# Designing a minibinder for a YlxP-like protein

The target is a YlxP-like protein from Chloroflexota.

Target sequence: MFVATCVITLELEGVRSLKEKRSIVKSVITRLQREFNLSVAEVDRQDAWGTAVIGLAAVGNDKAHLHRLLEKSVAWVESQRPDAPIADYSIEFL

Starting binder sequence: QSVLDLENFKSEEAMFEFIAQIAAKIIPFDPEFAERVVRRLLAQKYADDPEFEEYVKAVLARARELAEERQ

The two are predicted to dock like this:
């Protein structure tokens, strides 16, 4: 059994308030949890409203499957939220 | 080497809840592995904390609760 993690950094161009940032981030988190059955956490430690960091985790018995699942999740976020482009992401196994 | 950057969480409680959610997915299949994962993640920040074992216990108790709930 394996645990894979992914960290996604989003660019929130045009965001003008912490309230708007929280709304976008919550939407992304909720959709990821629902669509992919992932453990998802928001990050809200930026002083600027232009970025958000989201942590994902998946558990399974096949490393290749987990890697593909997380890659699909990243691609899905990119396709669903063109207003919050992905600046960077990384995938690691525990 | 980091699997997660735990300093980015809004609070200690939020971080513990996230770790518990991961462990809850493991407990039905391999509870010993679930404990190792919890210890590894908590050790990133709390390895030298005198209450480290209390944090591990609390997170695993929460993980067990989550594993028993249907989502």
């Amino acid at each position: 059994m394996f645990v894979a993690t992914c960290v996604i950094t989003l660019e929130l161009e045009g965001v003008r308030s912490l309230k708007e940032k929280r709304s976008i981030v919550k939407s992304v988190i909720t959709r990821l949890q629902r669509e992919f059955n992932l453990s998802v956490a928001e990050v809200d430690r930026q002083d600027a409203w232009g970025t958000a960091v989201i942590g994902l985790a998946a558990v399974g018995n096949d490393k290749a499957h987990l890697h593909r699942l997380l890659e699909k999740s990243v691609a899905w976020v990119e396709s669903q939220r063109p207003d919050a482009p992905i600046a960077d992401y990384s995938i690691e196994f525990l | 080497q980091s699997v997660l950057d735990l300093e980015n969480f809004k609070s200690e409680e939020a971080m513990f809840e996230f770790i518990a959610q991961i462990a809850a997915k493991i407990i039905p299949f391999d509870p010993e592995f679930a404990e190792r994962v919890v210890r590894r993640l908590l050790a990133q920040k709390y390895a030298d904390d005198p209450e480290f074992e209390e944090y591990v216990k609390a997170v695993l108790a929460r993980a067990r609760e989550l594993a028993e709930e249907r989502q």

All structures and binding effects described here are computed predictions, not measurements.

## Valine 3 to phenylalanine

What does a larger side chain do in the binder's first helix? The starting design, the first parent, has no reliable pose, so Val3 has no known partners. Predicted affinity is essentially unchanged. Phe3 rests on the target's Thr5 and Leu94, but the replacement is not kept.

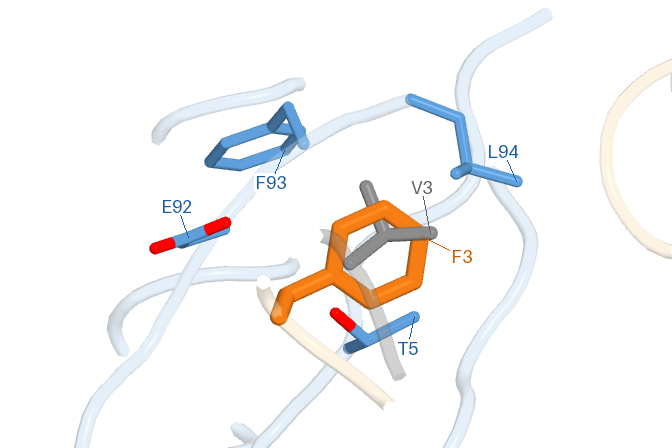
Valine 3 to phenylalanine near the target's Thr5 and Leu94, with the old side chain gray, the new one orange and target residues blue. Only one of the repeated predictions is pictured each time, with dashes for its possible hydrogen bonds; only those that persist from model to model count as bonds in the text.

## Valine 3 to phenylalanine, alanine 47 to lysine

What if the same replacement comes with a positive charge in a binder loop? Neither original residue has defined contacts. Computed binding stays level. This variant also lacks a dependable pose, leaving no contacts to interpret, and the parent stays.

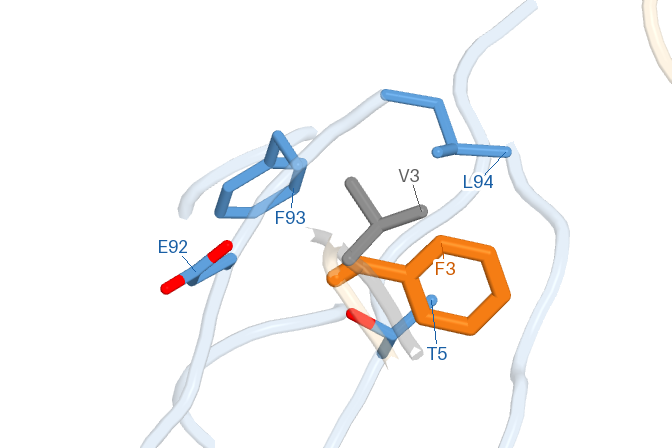
Valine 3 to phenylalanine, with the target's Thr5, Glu92 and Leu94.

## Glutamate 7 to leucine, alanine 43 to glycine

How does the still unplaced binder respond to losing a charge in its first helix and a methyl group in its third? Computed binding goes up, and this variant becomes the parent. It adopts a defined pose, although Leu7 only grazes the target's Val43 and Gly43 has no lasting partner. Such sparse contacts do not explain the gain, and neither replacement can be credited alone.

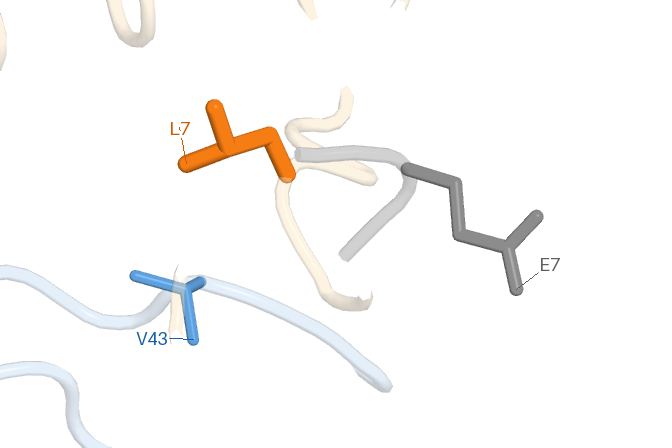
Glutamate 7 to leucine beside the target's Val43, with the old binder superimposed on the new pose.

## Leucine 4 to methionine

Does a more flexible side chain suit the first helix, where Leu4 lies against the target's Leu94? The replacement is predicted to be tolerated, without displacing the parent. Met4 keeps the contact, probably because it is similarly sized and nonpolar.

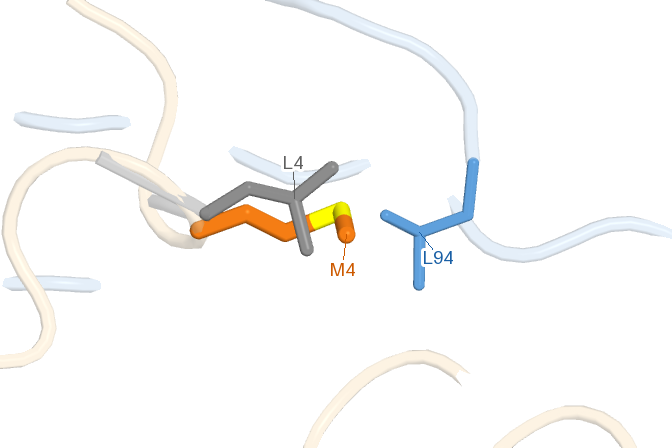
Leucine 4 to methionine beside the target's Leu94.

## Valine 3 to phenylalanine, asparagine 8 to lysine

What happens when two first-helix contacts change together? Val3 now touches the target's Thr5 and Val7, while Asn8 hydrogen-bonds to its Asp44 and, backbone to backbone, its Val43. Predicted affinity is lower, so the parent stays.

Phe3 additionally reaches the target's Gly55, and Leu7 gains packing, but Lys8 makes neither hydrogen bond. The binder's Leu4 also leaves Leu94, and its Lys10 loses a salt bridge to the target's Asp47. These losses may outweigh the added packing.

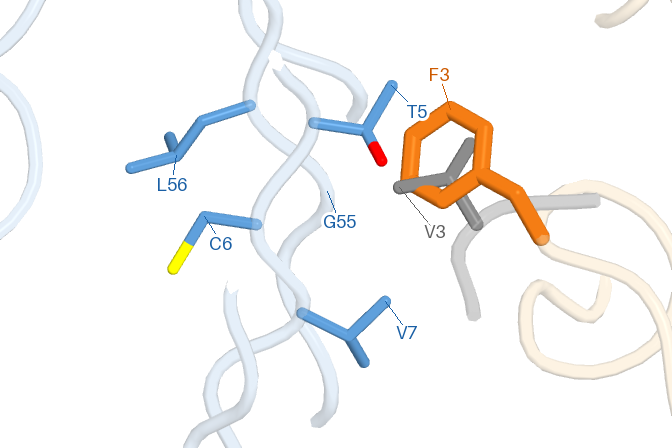
Valine 3 to phenylalanine among the target's Thr5, Val7 and Gly55.

## Asparagine 8 to serine, proline 28 to alanine

Can serine take over Asn8's bonds to the target's Val43 and Asp44, while second-helix Pro28, which has no steady contact, becomes alanine? Computed binding drops sharply, and the variant is discarded. No reliable pose remains. Serine may be too short to reach Asp44, or removing proline may alter the helix; the two effects cannot be separated.

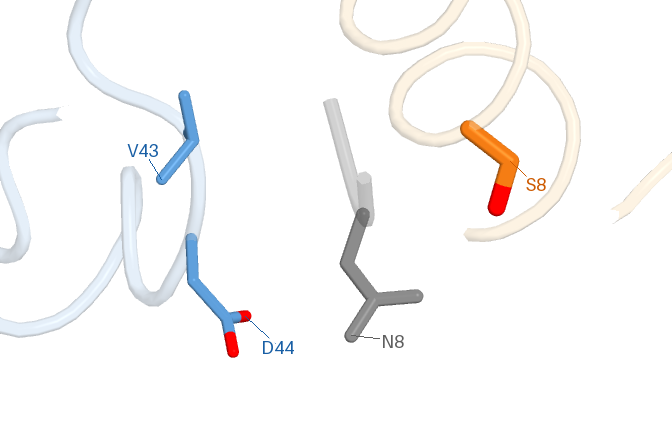
Asparagine 8 to serine near the target's Val43 and Asp44, with the variant superimposed on the parent's pose.

## Valine 3 to phenylalanine

What does this replacement do alone in the current parent, where Val3 touches the target's Thr5 and Val7? It is predicted to be advantageous and is carried forward.

Phe3 keeps both contacts, extends to the target's Gly55 and gains a backbone-mediated hydrogen bond with its Glu92. Glycine has no side chain, so it probably leaves a hollow on the strand surface that a ring fills better than valine. The result also points to Lys8 as the liability in the earlier pairing.

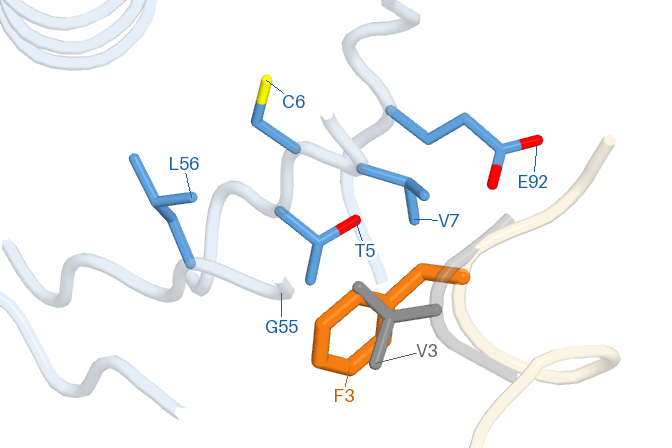
Valine 3 to phenylalanine with the target's Thr5, Val7, Gly55 and Glu92.

## Leucine 4 to tyrosine

Does a ring also suit neighboring Leu4, which leans on the target's Leu94? The variant is less likely to bind, by the model, and is dropped. Tyr4 touches the same residue, so contacts alone give no explanation. Since methionine is tolerated, the site may prefer a pliable side chain to a rigid ring.

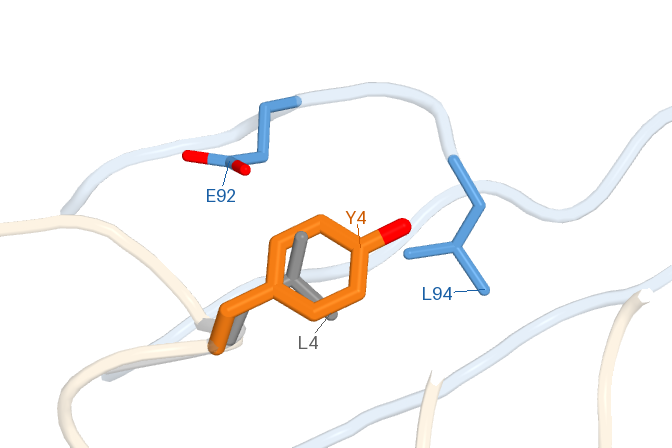
Leucine 4 to tyrosine near the target's Glu92 and Leu94.

## Lysine 25 to leucine

Can a purely nonpolar residue replace second-helix Lys25, which hydrogen-bonds to the target's Asn37 and lies against its Val59? Computed binding goes down, and lysine stays. Leu25 retains the Val59 contact but cannot make the side-chain bond. Other contacts shift too, but lysine's combination of a greasy stem and a polar tip seems to suit this spot.

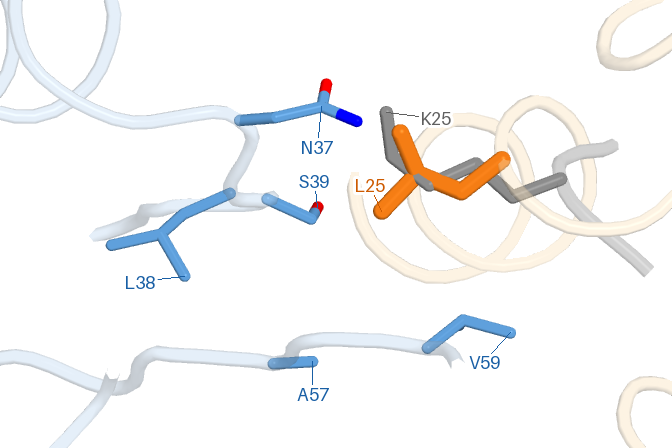
Lysine 25 to leucine between the target's Asn37 and Val59.

## Phenylalanine 3 to serine

What happens if Phe3, which covers the target's Thr5, Val7 and Gly55, becomes small and polar? Predicted affinity is far lower, and the parent stands. The binder loses its defined pose, suggesting that nonpolar bulk here anchors the first helix.

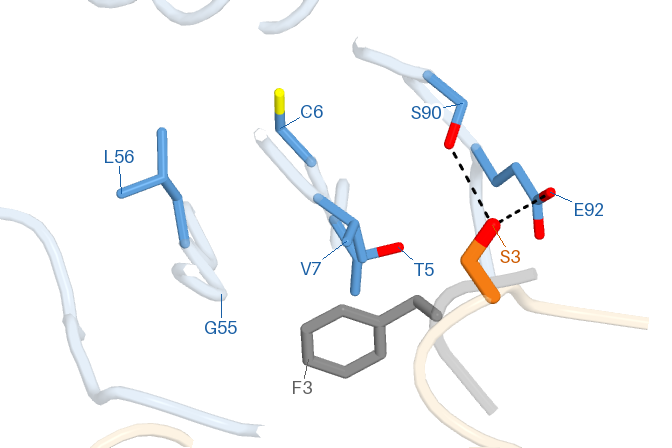
Phenylalanine 3 to serine, with the target's Thr5, Val7 and Gly55.

## Lysine 10 to methionine

What comes of neutralizing Lys10, a binder loop residue that forms a salt bridge with the target's Asp47 but sits near its like-charged Arg22? Computed binding rises greatly, making this variant the parent.

Met10 settles on the target's Val43, and the binder's Leu6 and Phe9 gain contacts with Val43 and Asp44, respectively. Asn8 loses its hydrogen bonds to those residues, and Phe3 its bond to Glu92. Relieving repulsion and covering a hydrophobic patch apparently outweigh the lost polar contacts.

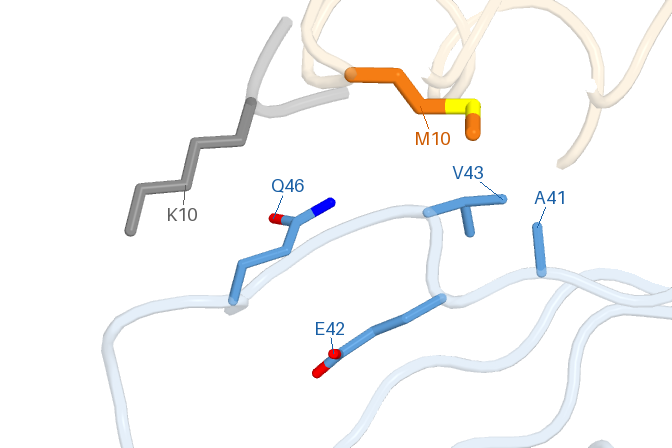
Lysine 10 to methionine near the target's Val43, with the old binder superimposed on the new pose.

## Phenylalanine 9 to tryptophan, lysine 25 to glutamine

How does a larger ring fare alongside a neutral amide? First-helix Phe9 lies on the target's Asp44, while Lys25 bonds to its Asn37 and touches Leu38, Ser39 and Val59. The pair is predicted to be damaging and is not kept.

Trp9 still meets Asp44. Gln25 keeps Val59 but bonds to Ser39 in place of Asn37, and the binder's Leu41 leaves Leu94. Losing the Asn37 bond echoes the leucine variant, though tryptophan may share the blame.

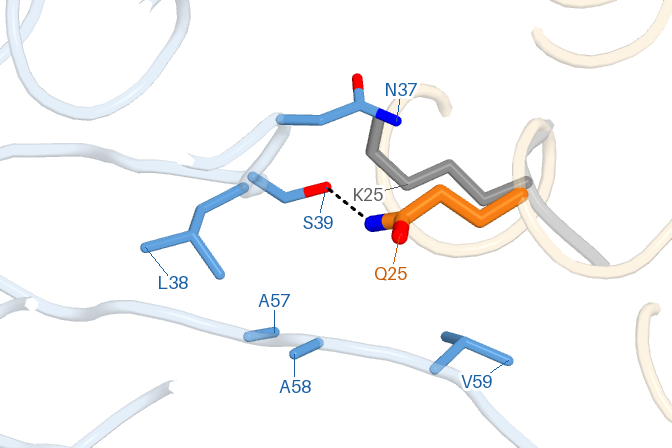
Lysine 25 to glutamine near the target's Asn37, Ser39 and Val59.

## Leucine 6 to valine

What follows from shortening first-helix Leu6, which touches the target's Val7, Val43 and Asp44? Predicted affinity holds about steady, and the parent is retained. Val6 gives up Asp44 but keeps both valines, which are probably the partners that matter.

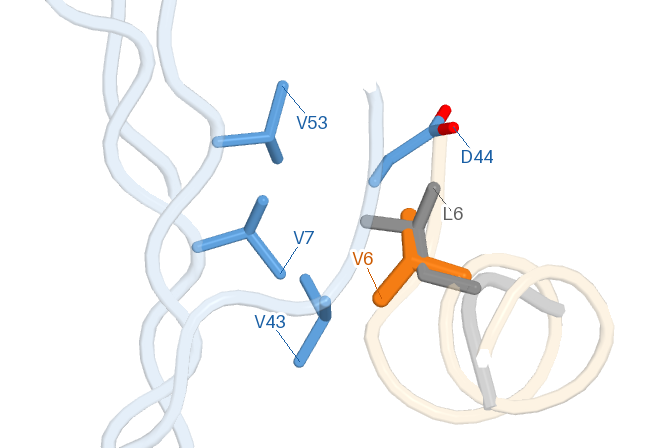
Leucine 6 to valine with the target's Val7, Val43 and Asp44.

## Serine 2 to histidine, phenylalanine 18 to tryptophan

What do two bulkier residues bring? Ser2, at the binder's tip, only brushes the target's Val7 and Glu92, while second-helix Phe18 covers its Ser39, Val40 and Ala41. The variant is much less likely to bind, by the model, and is set aside.

His2 engages Val7 and Glu92 more closely, and Trp18 spreads onto the target's Val43, Gly55 and Leu56. The binder's Phe3, however, loses Gly55. Tryptophan may crowd that anchor out, though histidine's share is unknown. More contacts need not mean a better fit.

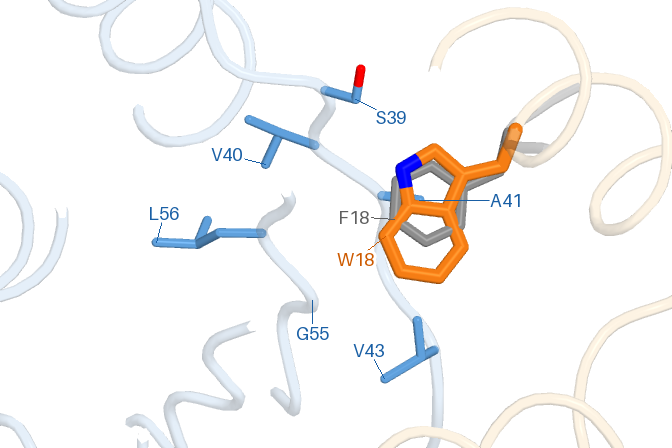
Phenylalanine 18 to tryptophan with the target's Ser39, Val40, Ala41, Val43, Gly55 and Leu56.

## Isoleucine 22 to valine, phenylalanine 33 to glutamate

What if one hydrophobic contact shrinks and another becomes charged? Second-helix Ile22 rests on the target's Ala57, and third-helix Phe33 on its Met1 and Val3. Computed binding falls steeply, so the parent stays.

Val22 gains a backbone-mediated bond with the target's Ser39 but leaves Ala57, and Glu33 keeps only Met1. The binder's Lys25 also loses its Asn37 bond. Thinner packing and a charge against nonpolar residues could both contribute.

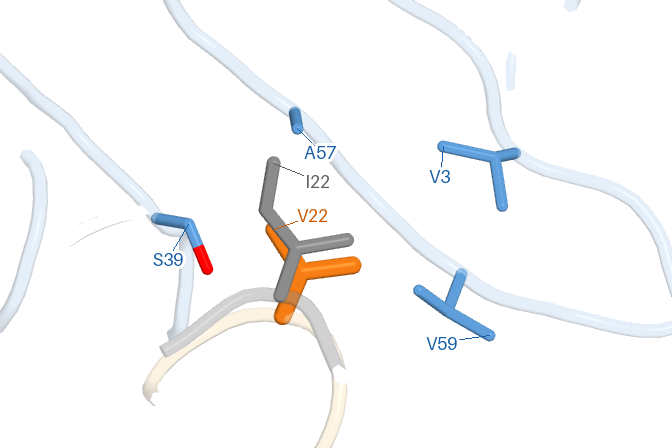
Isoleucine 22 to valine near the target's Ser39 and Ala57.

## Phenylalanine 9 to isoleucine, leucine 41 to isoleucine

Can isoleucine serve for both Phe9, on the target's Asp44, and third-helix Leu41, on its Leu94? Predicted affinity is lower, and neither replacement is kept. Both contacts persist, although the binder's Lys25 slips off Val59. Isoleucine's branching near the backbone may disturb the fit, but the cause is unclear.

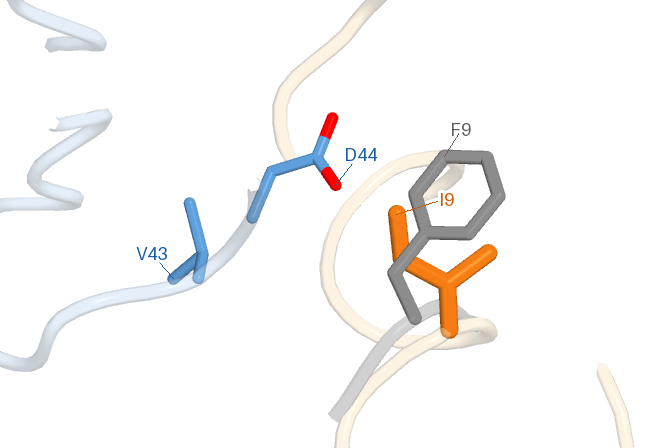
Phenylalanine 9 to isoleucine beside the target's Val43 and Asp44.

## Asparagine 8 to arginine, alanine 24 to serine

Does it matter to change Asn8 and second-helix Ala24, when neither steadily touches the target in this parent? Computed binding goes up, and both replacements are kept. Neither Arg8 nor Ser24 makes a lasting contact, so the interface does not explain the gain. Unlike the earlier lysine, arginine arrives when position 8 has no bonds to the target left to lose.

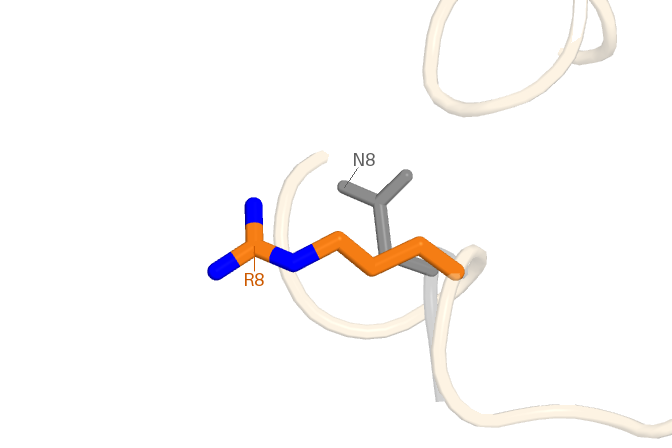
Asparagine 8 to arginine, with no target residue close enough to be drawn.

## The resulting design

This last variant is the best overall, with a confidently modelled interface and far higher predicted affinity than the start. It carries Phe3, Leu7, Arg8, Met10, Ser24 and Gly43.

Final binder sequence: QSFLDLLRFMSEEAMFEFIAQIASKIIPFDPEFAERVVRRLLGQKYADDPEFEEYVKAVLARARELAEERQ

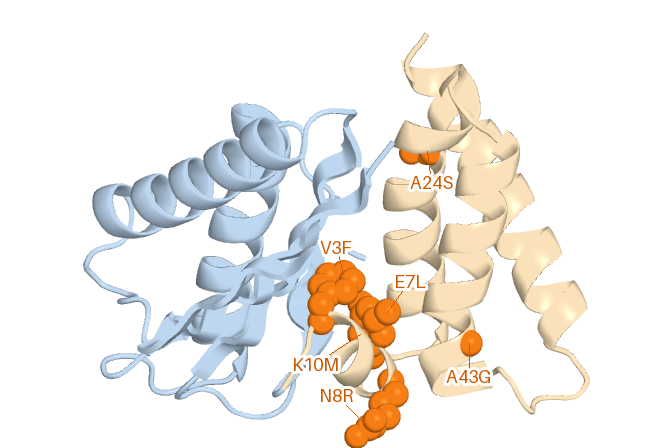
The final complex, with the target pale blue, the binder pale orange and side chains that differ from the start as orange spheres.

## What this target wants from a binder

The predictions favor nonpolar coverage of the target's strands. The best-supported choices are phenylalanine at binder position 3, over Thr5, Val7 and Gly55, and methionine at position 10, on Val43. Positions 4 and 6 accept moderate hydrophobic residues, against Leu94 and the Val7 and Val43 patch respectively. Position 25 favors lysine, spanning Val59 and Asn37.

The binder's Phe9, Phe18, Ile22, Phe33 and Leu41 are worth retaining, though each is changed only in a pair. Its Ile26 and Phe29 on the target's Met1, and its Arg40 on Leu94, complete the interface but are untested.

The model argues against serine at binder position 3, tyrosine at 4, leucine at 25 and a positive charge near the target's Arg22. More tentatively, it discourages bulk that displaces Phe3 and a charge against the target's Met1 and Val3.